The target was a DUF6291 domain-containing protein from Flavobacteriales.

Target sequence: MAEKIAFVLYKIWLKPVQELSVSDAGKLFKAVLQFANNEEPEIEEPFEALYLSITEQIVFEWSKYNPKTGKYHWNYKGGISAENHIIRNSTEIKIWRSKVFTRDKFTCQHCCNIGGELNAHHVKTFAEFPDLRFEVSNGLTLCKECHITEHKRIRNEE

Starting minibinder sequence: QSRFERQVDAFLEIFVSLLSDDDDRLIVELDEDGTIVLRNSNLRAVVDEDGNPTATSSSARRRRQ

Computed backbone of the complex, before any changes:
């Protein structure tokens, strides 16, 4: 993927970070850095919602990496409202998406292109297989074009 | 105050000082030697692996030093 690790912290996270104790804010930043460095951080409840919001945005922006320019999409505003990224129960599908992209090294599994507008595709459909919705083994990273093609293929076969 | 707490305090101080009403993002880069670079359009700060600021200057892209 990228040879140099980089990500963006947004101003909208400043207030939630300041509401944490110094200890919890430190653990949060350590966890974010470990995540970015492909390590497995220990996540604790006081900062869990904020960690998930931050890392989801990081993964989203990494999935928009443009290999033609060799740069991350720093100017892309995939906004997260401050109110929404603290809500704990909205994060399970986002964690799944992050794990699928990380496993696949941000590489489309059909065309092998790195980055672009990546999607985490449910191999067994979300609607028909609720027990597999959050299984990483049921996820597949696809670029925008391959994702569109795969959905057309599935629709034509149904 | 422990080394960890000093690192967090320094990071938060840089985070607050680098984010203005006109800039809504802080770019974080992890260099190969363990150094963390924090920058936005106006400022650049370098934090070593112990969390101590080692250099602070105007934005690296602006080269105003």

Nothing here was measured; every structure and every outcome is a computed prediction.

The first design, I27L, was set against the starting binder, and its predicted binding was about the same. On the binder's first strand, Ile27 had only grazed target Phe7, Val8 and Trp74, and leucine brushed Ala6, Phe7 and Val8 just as lightly. With so little contact, the branching of the side chain probably mattered little. The starting binder remained the incumbent.

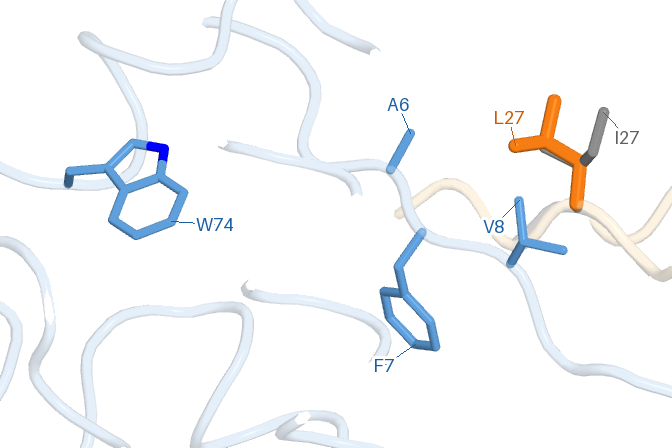
I27L beside target Ala6, Phe7, Val8 and Trp74, with the old side chain gray, the new one orange and target residues blue. Only one of the repeated predictions is pictured each time, with dashes for its possible hydrogen bonds; the description keeps to bonds found in a majority of the models.

The F4L + E29W design was predicted to be a worse binder than the incumbent. Phe4, on the binder's first helix, had rested against target Gly26, while Glu29 on the strand made a salt bridge with target Lys4. The variant could not be placed reliably, and either the smaller helix residue or the lost charge pair could have been responsible.

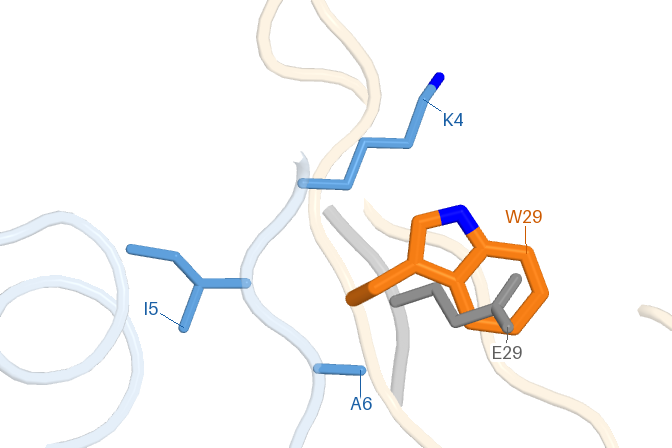
E29W with target Lys4, Ile5 and Ala6.

F4Q + V16A gave a binder computed to bind more weakly. Phe4 and Val16, both on the first helix, had packed against target Gly26 and Leu14, respectively. No dependable complex emerged. Both replacements removed hydrophobic surface, a plausible cost that could not be divided between them.

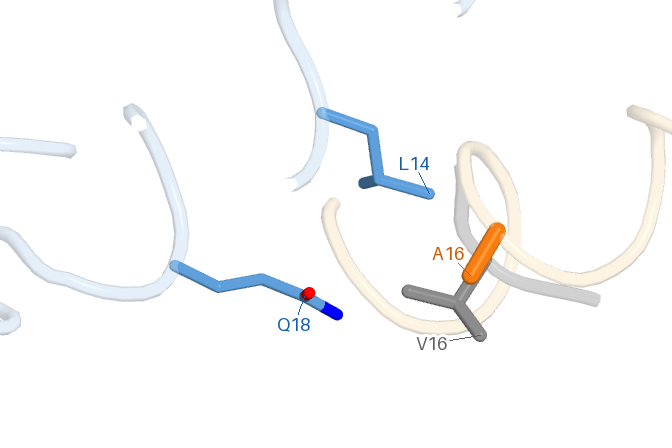
V16A with target Leu14 and Gln18.

With V8L, the target was expected to be held more weakly. Binder Val8 had faced target Gly26, helix against helix, and the leucine variant's position was uncertain. Glycine lets a neighboring helix come very close, so a longer side chain may simply have lacked room.

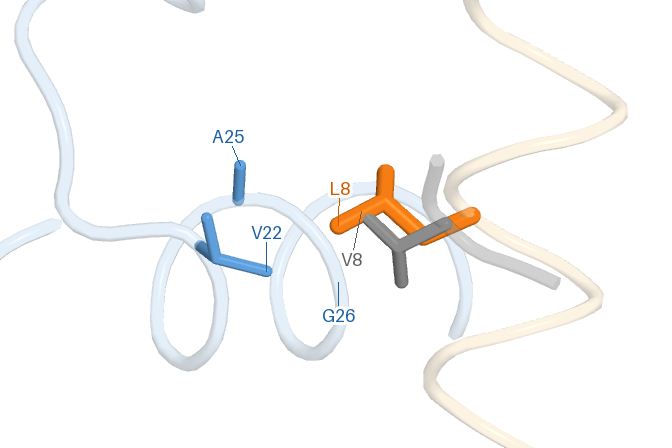
V8L with target Val22, Ala25 and Gly26.

The predicted consequence of V8Q + V28L was greatly weakened binding. Besides lengthening the residue opposite target Gly26, this design altered binder Val28, which had shared a backbone hydrogen bond with target Phe7 and packed against Phe7 and Leu9. There was no trustworthy model to inspect. Crowding at the helix and the loss of a strand-favoring valine were both possible causes.

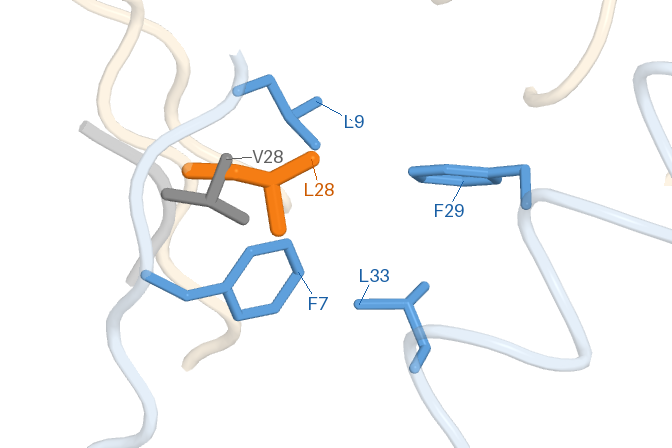
V28L among target Phe7, Leu9, Phe29 and Leu33.

The L30A design underperformed the incumbent in predicted binding. Binder Leu30 had paired its backbone with target Ile5 and laid its side chain against Ile5 and Leu33. Alanine can make the same backbone bond, so lost hydrophobic packing seemed the likelier explanation, although the variant had no well-defined placement to confirm it.

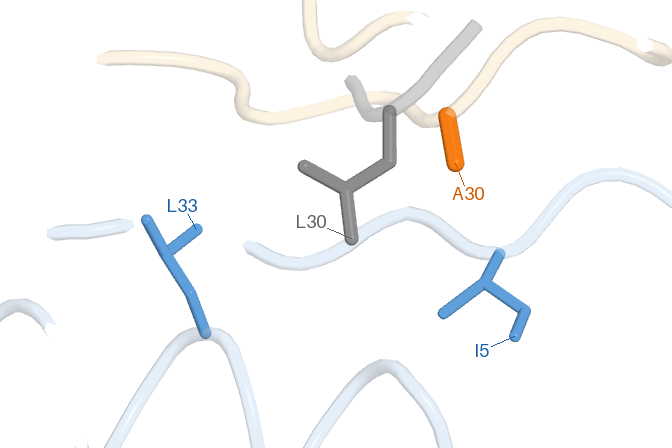
L30A with target Ile5 and Leu33.

Set against the incumbent, L12D + R25L showed inferior computed binding. Binder Leu12 had packed against target Phe29, and binder Arg25 had lain across target Val8 and Tyr10. The new contacts could not be established. Burying a carboxylate against an aromatic ring is usually costly, but the loss of the arginine may also have counted.

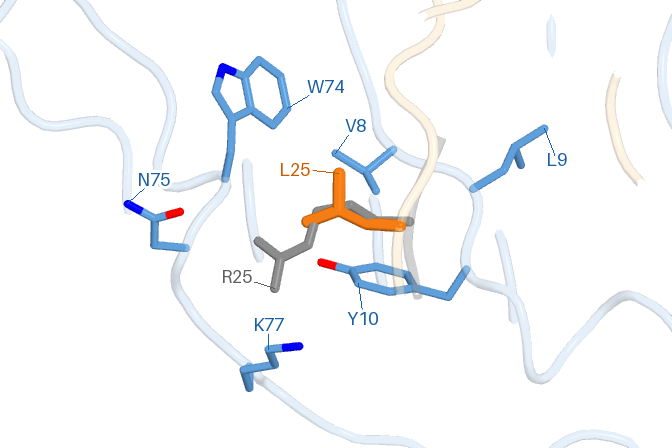
R25L, with the variant laid onto the earlier pose, near target Val8, Leu9, Tyr10 and Trp74.

The E29K design was modelled as a worse binder than the incumbent. Where binder Glu29 had formed a salt bridge with target Lys4, the replacement would bring two positive charges together. Repulsion was a reasonable inference, though the calculation settled on no convincing arrangement.

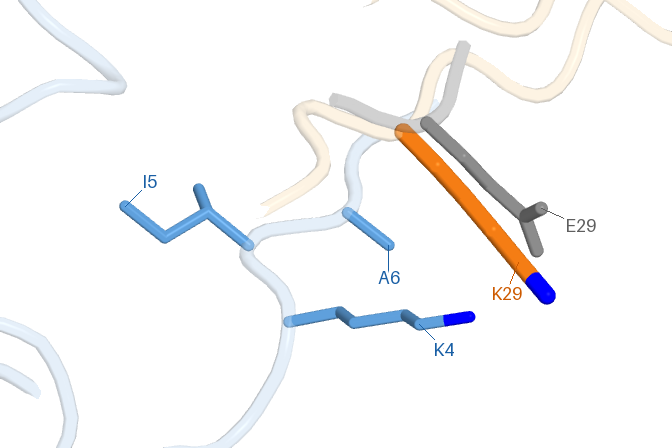
E29K with target Lys4, Ile5 and Ala6.

D24Y + L30I gave a binder predicted to bind more weakly. Asp24, in the binder loop before the strand, had packed against target Lys11 and bonded to its backbone, while Leu30 met target Ile5 and Leu33. Both ends of the strand pairing were thus altered at once, and without a reliable structure neither could be singled out.

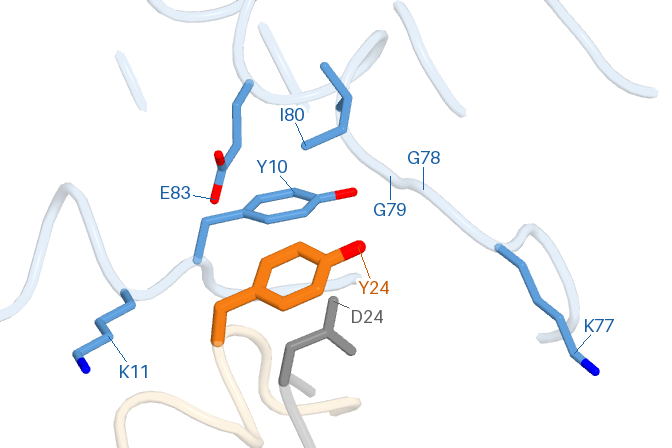
D24Y with target Tyr10, Lys11, Lys77 to Ile80, and Glu83.

With V8S, the target was expected to be held far more tightly. Binder Ser8 kept valine's contact with target Gly26 and added Lys30. Binder Phe4 now packed against target Leu33, Gln34 and Asn37, while binder Leu30 let go of Leu33. The smaller residue probably allowed the helices to settle together, which would also fit the poorer results of the designs with leucine or glutamine here. This design became the incumbent.

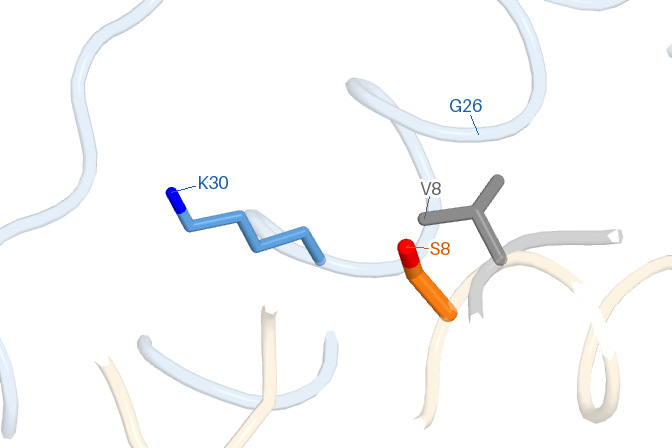
V8S, with the old binder laid onto the new pose, beside target Gly26 and Lys30.

On that background, the computed consequence of D21P was weakened binding. The backbone of binder Asp21 had hydrogen-bonded to target Lys11, whereas proline hardly reached that residue. Its ring may have restricted the loop to a shape unsuited to the bond.

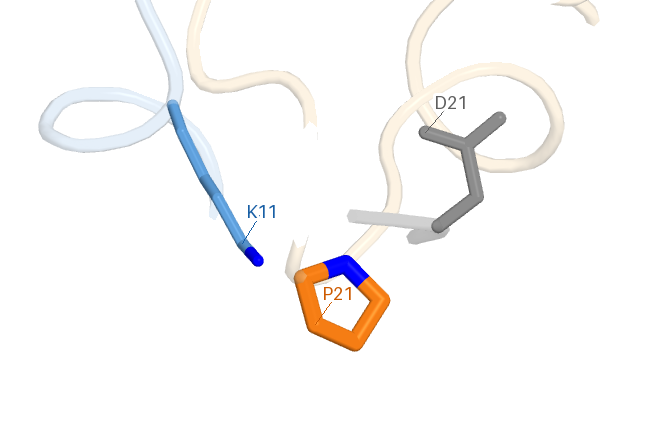
D21P near target Lys11, with the old binder superposed on the new pose.

F15W fell short of the incumbent in predicted binding. Binder Phe15 had sat among target Leu9, Trp13, Leu14, Val17 and Phe29, and tryptophan kept all but Val17. Binder Leu12, however, left target Ala25 and Phe29 for Gln18, and Asp21 lost its bond to target Lys11. Binder Leu26 gained packing on target Leu9, but Asp24 came near the like charge of target Glu83. The larger ring apparently displaced its neighbors in a site that phenylalanine already filled.

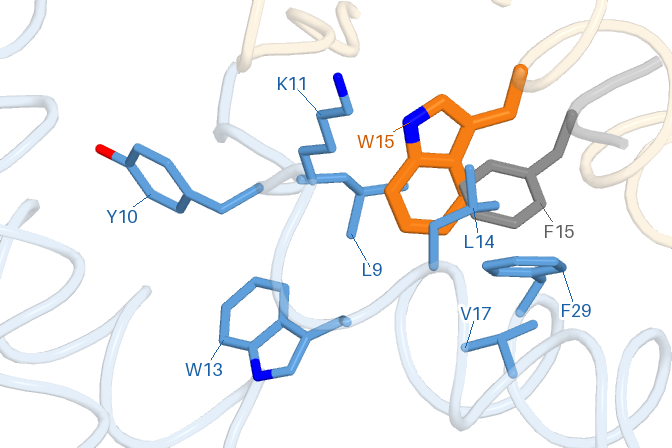
F15W among target residues including Leu9, Trp13, Leu14, Val17 and Phe29.

Compared with the incumbent, S2N + F11N had far inferior predicted binding. Binder Ser2 had only skimmed target Lys30, Gln34 and Glu39, whereas Phe11 had packed into the hydrophobic patch of target Leu9, Phe29 and Leu33. No credible complex was obtained. Exchanging that ring for a small polar amide was the likelier cause, though it was not tested alone.

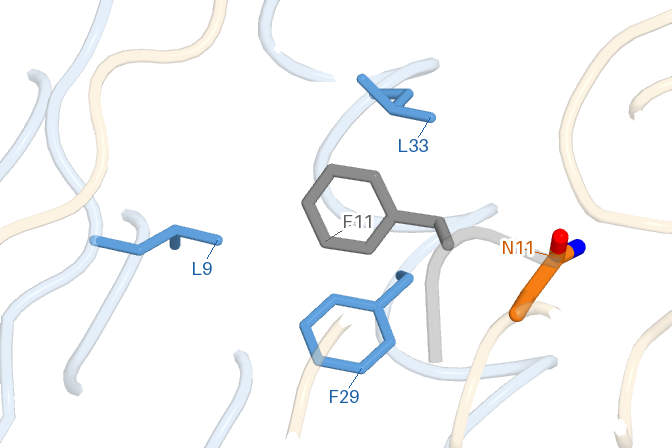
F11N with target Leu9, Phe29 and Leu33.

The L19R design was predicted to be about as good a binder as the incumbent. Binder residue 19 traded packing against target Lys11 for a backbone hydrogen bond to it, as Asp21 lost its own. Binder Ser8 gained a hydrogen bond to the backbone of target Gly26 and contact with Phe29, and binder Phe15 reached target Tyr10. These shifts brought no clear net benefit, and the replacement was not kept.

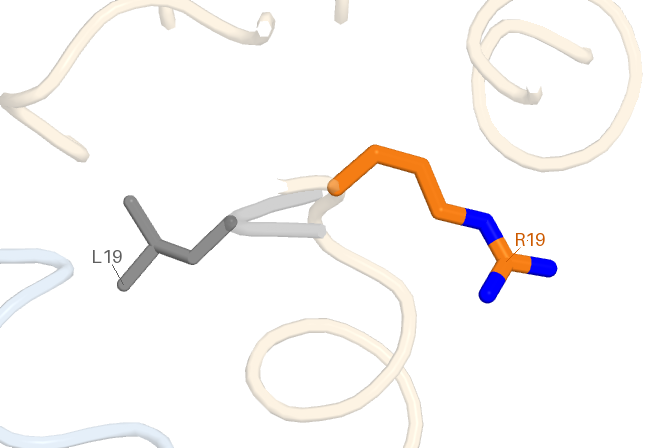
L19R, with the old binder laid onto the new pose and no target residue close enough to draw.

D23L gave a binder computed to bind more weakly. At this binder loop position, aspartate and leucine alike made only glancing contact with target Lys11, so the contacts did not explain the loss.

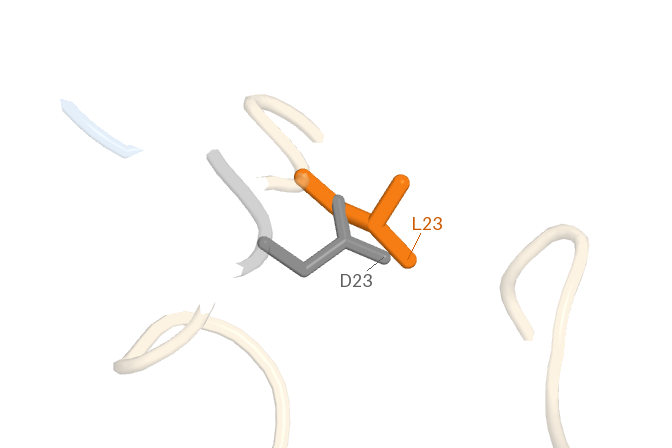
D23L, with no target residue near enough to be drawn.

With E29F, the target was expected to be held about equally tightly. In this incumbent's model, binder Glu29 only brushed target Ile5 and Ala6, so there was apparently no firm salt bridge to lose. Phenylalanine packed against Ala6, and binder Leu30 picked up target Phe7. Unlike the earlier lysine, it brought no positive charge toward target Lys4, which may be why it was tolerated. The incumbent stayed.

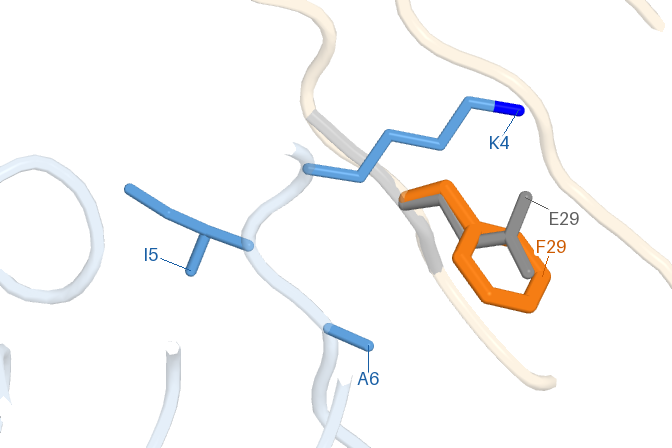
E29F with target Lys4, Ile5 and Ala6, the old binder superposed on the new pose.

The predicted consequence of D24P + D31F was strengthened binding. Binder Pro24 preserved the backbone hydrogen bond with target Lys11, and Phe31 packed against target Lys4 in place of a salt bridge. Elsewhere, binder Phe15 gained target Tyr10, the backbone of binder Leu18 bonded to target Lys11, and Leu19 moved from Lys11 to target Leu14. Binder Val16 and Leu30 lost their packing on target Leu14 and Ile5, respectively. Proline may have stiffened the loop, and the aromatic ring may have suited lysine's aliphatic stem, but their effects were not separated. Both were carried into the new incumbent.

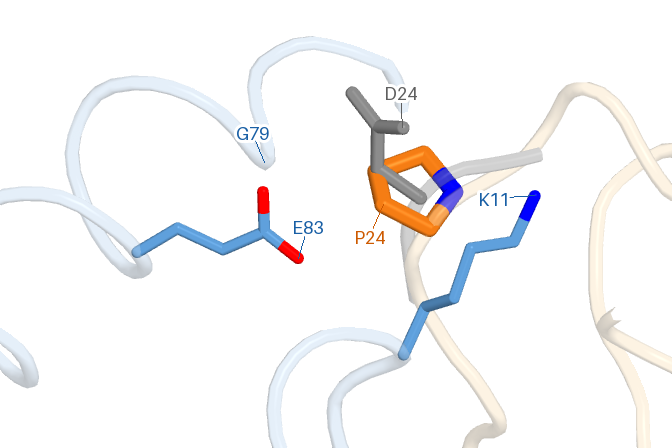
D24P with target Lys11, Gly79 and Glu83, the old binder laid onto the new pose.

The modelled binding of R63Y paralleled that of the incumbent. Near the binder's C terminus, neither arginine nor tyrosine made lasting contact with the target. Binder Glu32 no longer lay close to the like-charged target Glu3, but this made no evident difference, and the replacement was dropped.

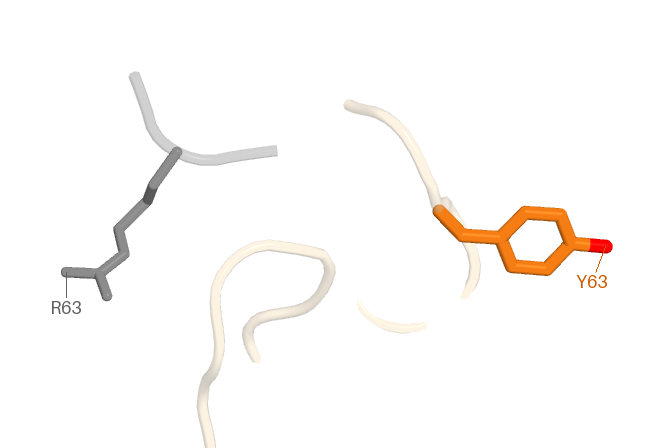
R63Y, with the old binder superposed on the new pose and no target residue within drawing range.

Set against the incumbent, L19M + I27L showed superior predicted binding. Binder Leu19 had packed against target Leu14, whereas methionine spread across Leu9, Tyr10, Lys11 and Leu14. Leu27, like the isoleucine before it, only grazed the target strand. Binder Val16 regained target Leu14 and Glu32 moved clear of target Glu3, while Phe15 lost target Tyr10 and Leu18 its bond to target Lys11. The flexible methionine was the more plausible contributor, since I27L alone had been neutral, although on an earlier background. Both replacements were kept.

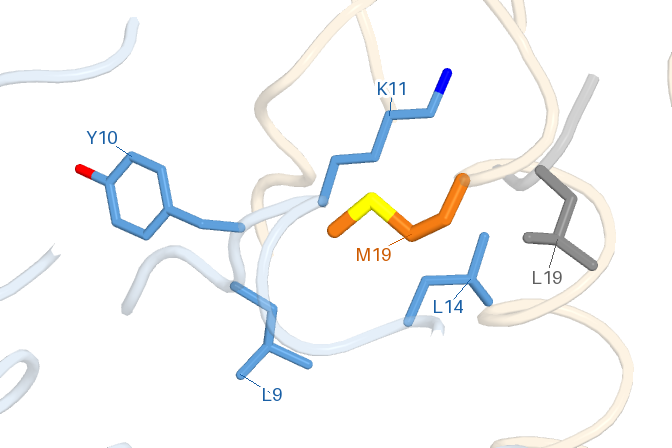
L19M with target Leu9, Tyr10, Lys11 and Leu14, the old binder laid onto the new pose.

That design, V8S + L19M + D24P + I27L + D31F, was the best overall, with a confidently modelled interface and far better predicted binding than the starting binder.

Final sequence: QSRFERQSDAFLEIFVSLMSDDDPRLLVELFEDGTIVLRNSNLRAVVDEDGNPTATSSSARRRRQ

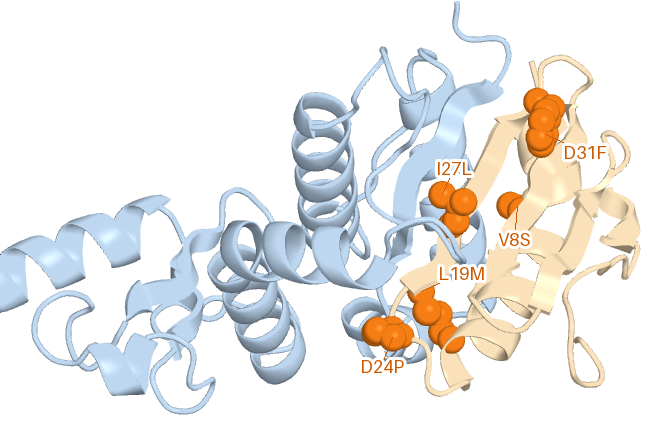
The whole final complex, with the target pale blue, the binder pale orange and the side chains that differ from the start as orange spheres.

The predictions favored a binder that paired a strand with the target's own and covered the adjoining hydrophobic surface with a helix. Binder Pro24, Leu26, Val28 and Leu30 made backbone hydrogen bonds with target Lys11, Leu9, Phe7 and Ile5, respectively. On the helix, Phe11, Leu12, Phe15, Val16 and Met19 together covered target Leu9, Leu14, Phe29 and Leu33, a surface suited to hydrophobic side chains. The clearest gain came from a small residue, serine, at binder position 8 opposite target Gly26, with Phe4 lying along the same target helix. Proline at binder position 24 with phenylalanine at 31 was favored as a pair, as was methionine at 19 with leucine at 27. Position 29 accepted glutamate, which bridged to target Lys4 in the final model, or phenylalanine.

The predictions disfavored extra bulk at binder positions 8 and 15, alanine at 30, lysine at 29, proline at 21 and leucine at 23. Polar residues at 11 and 12 also looked unfavorable, although that evidence came only from paired replacements.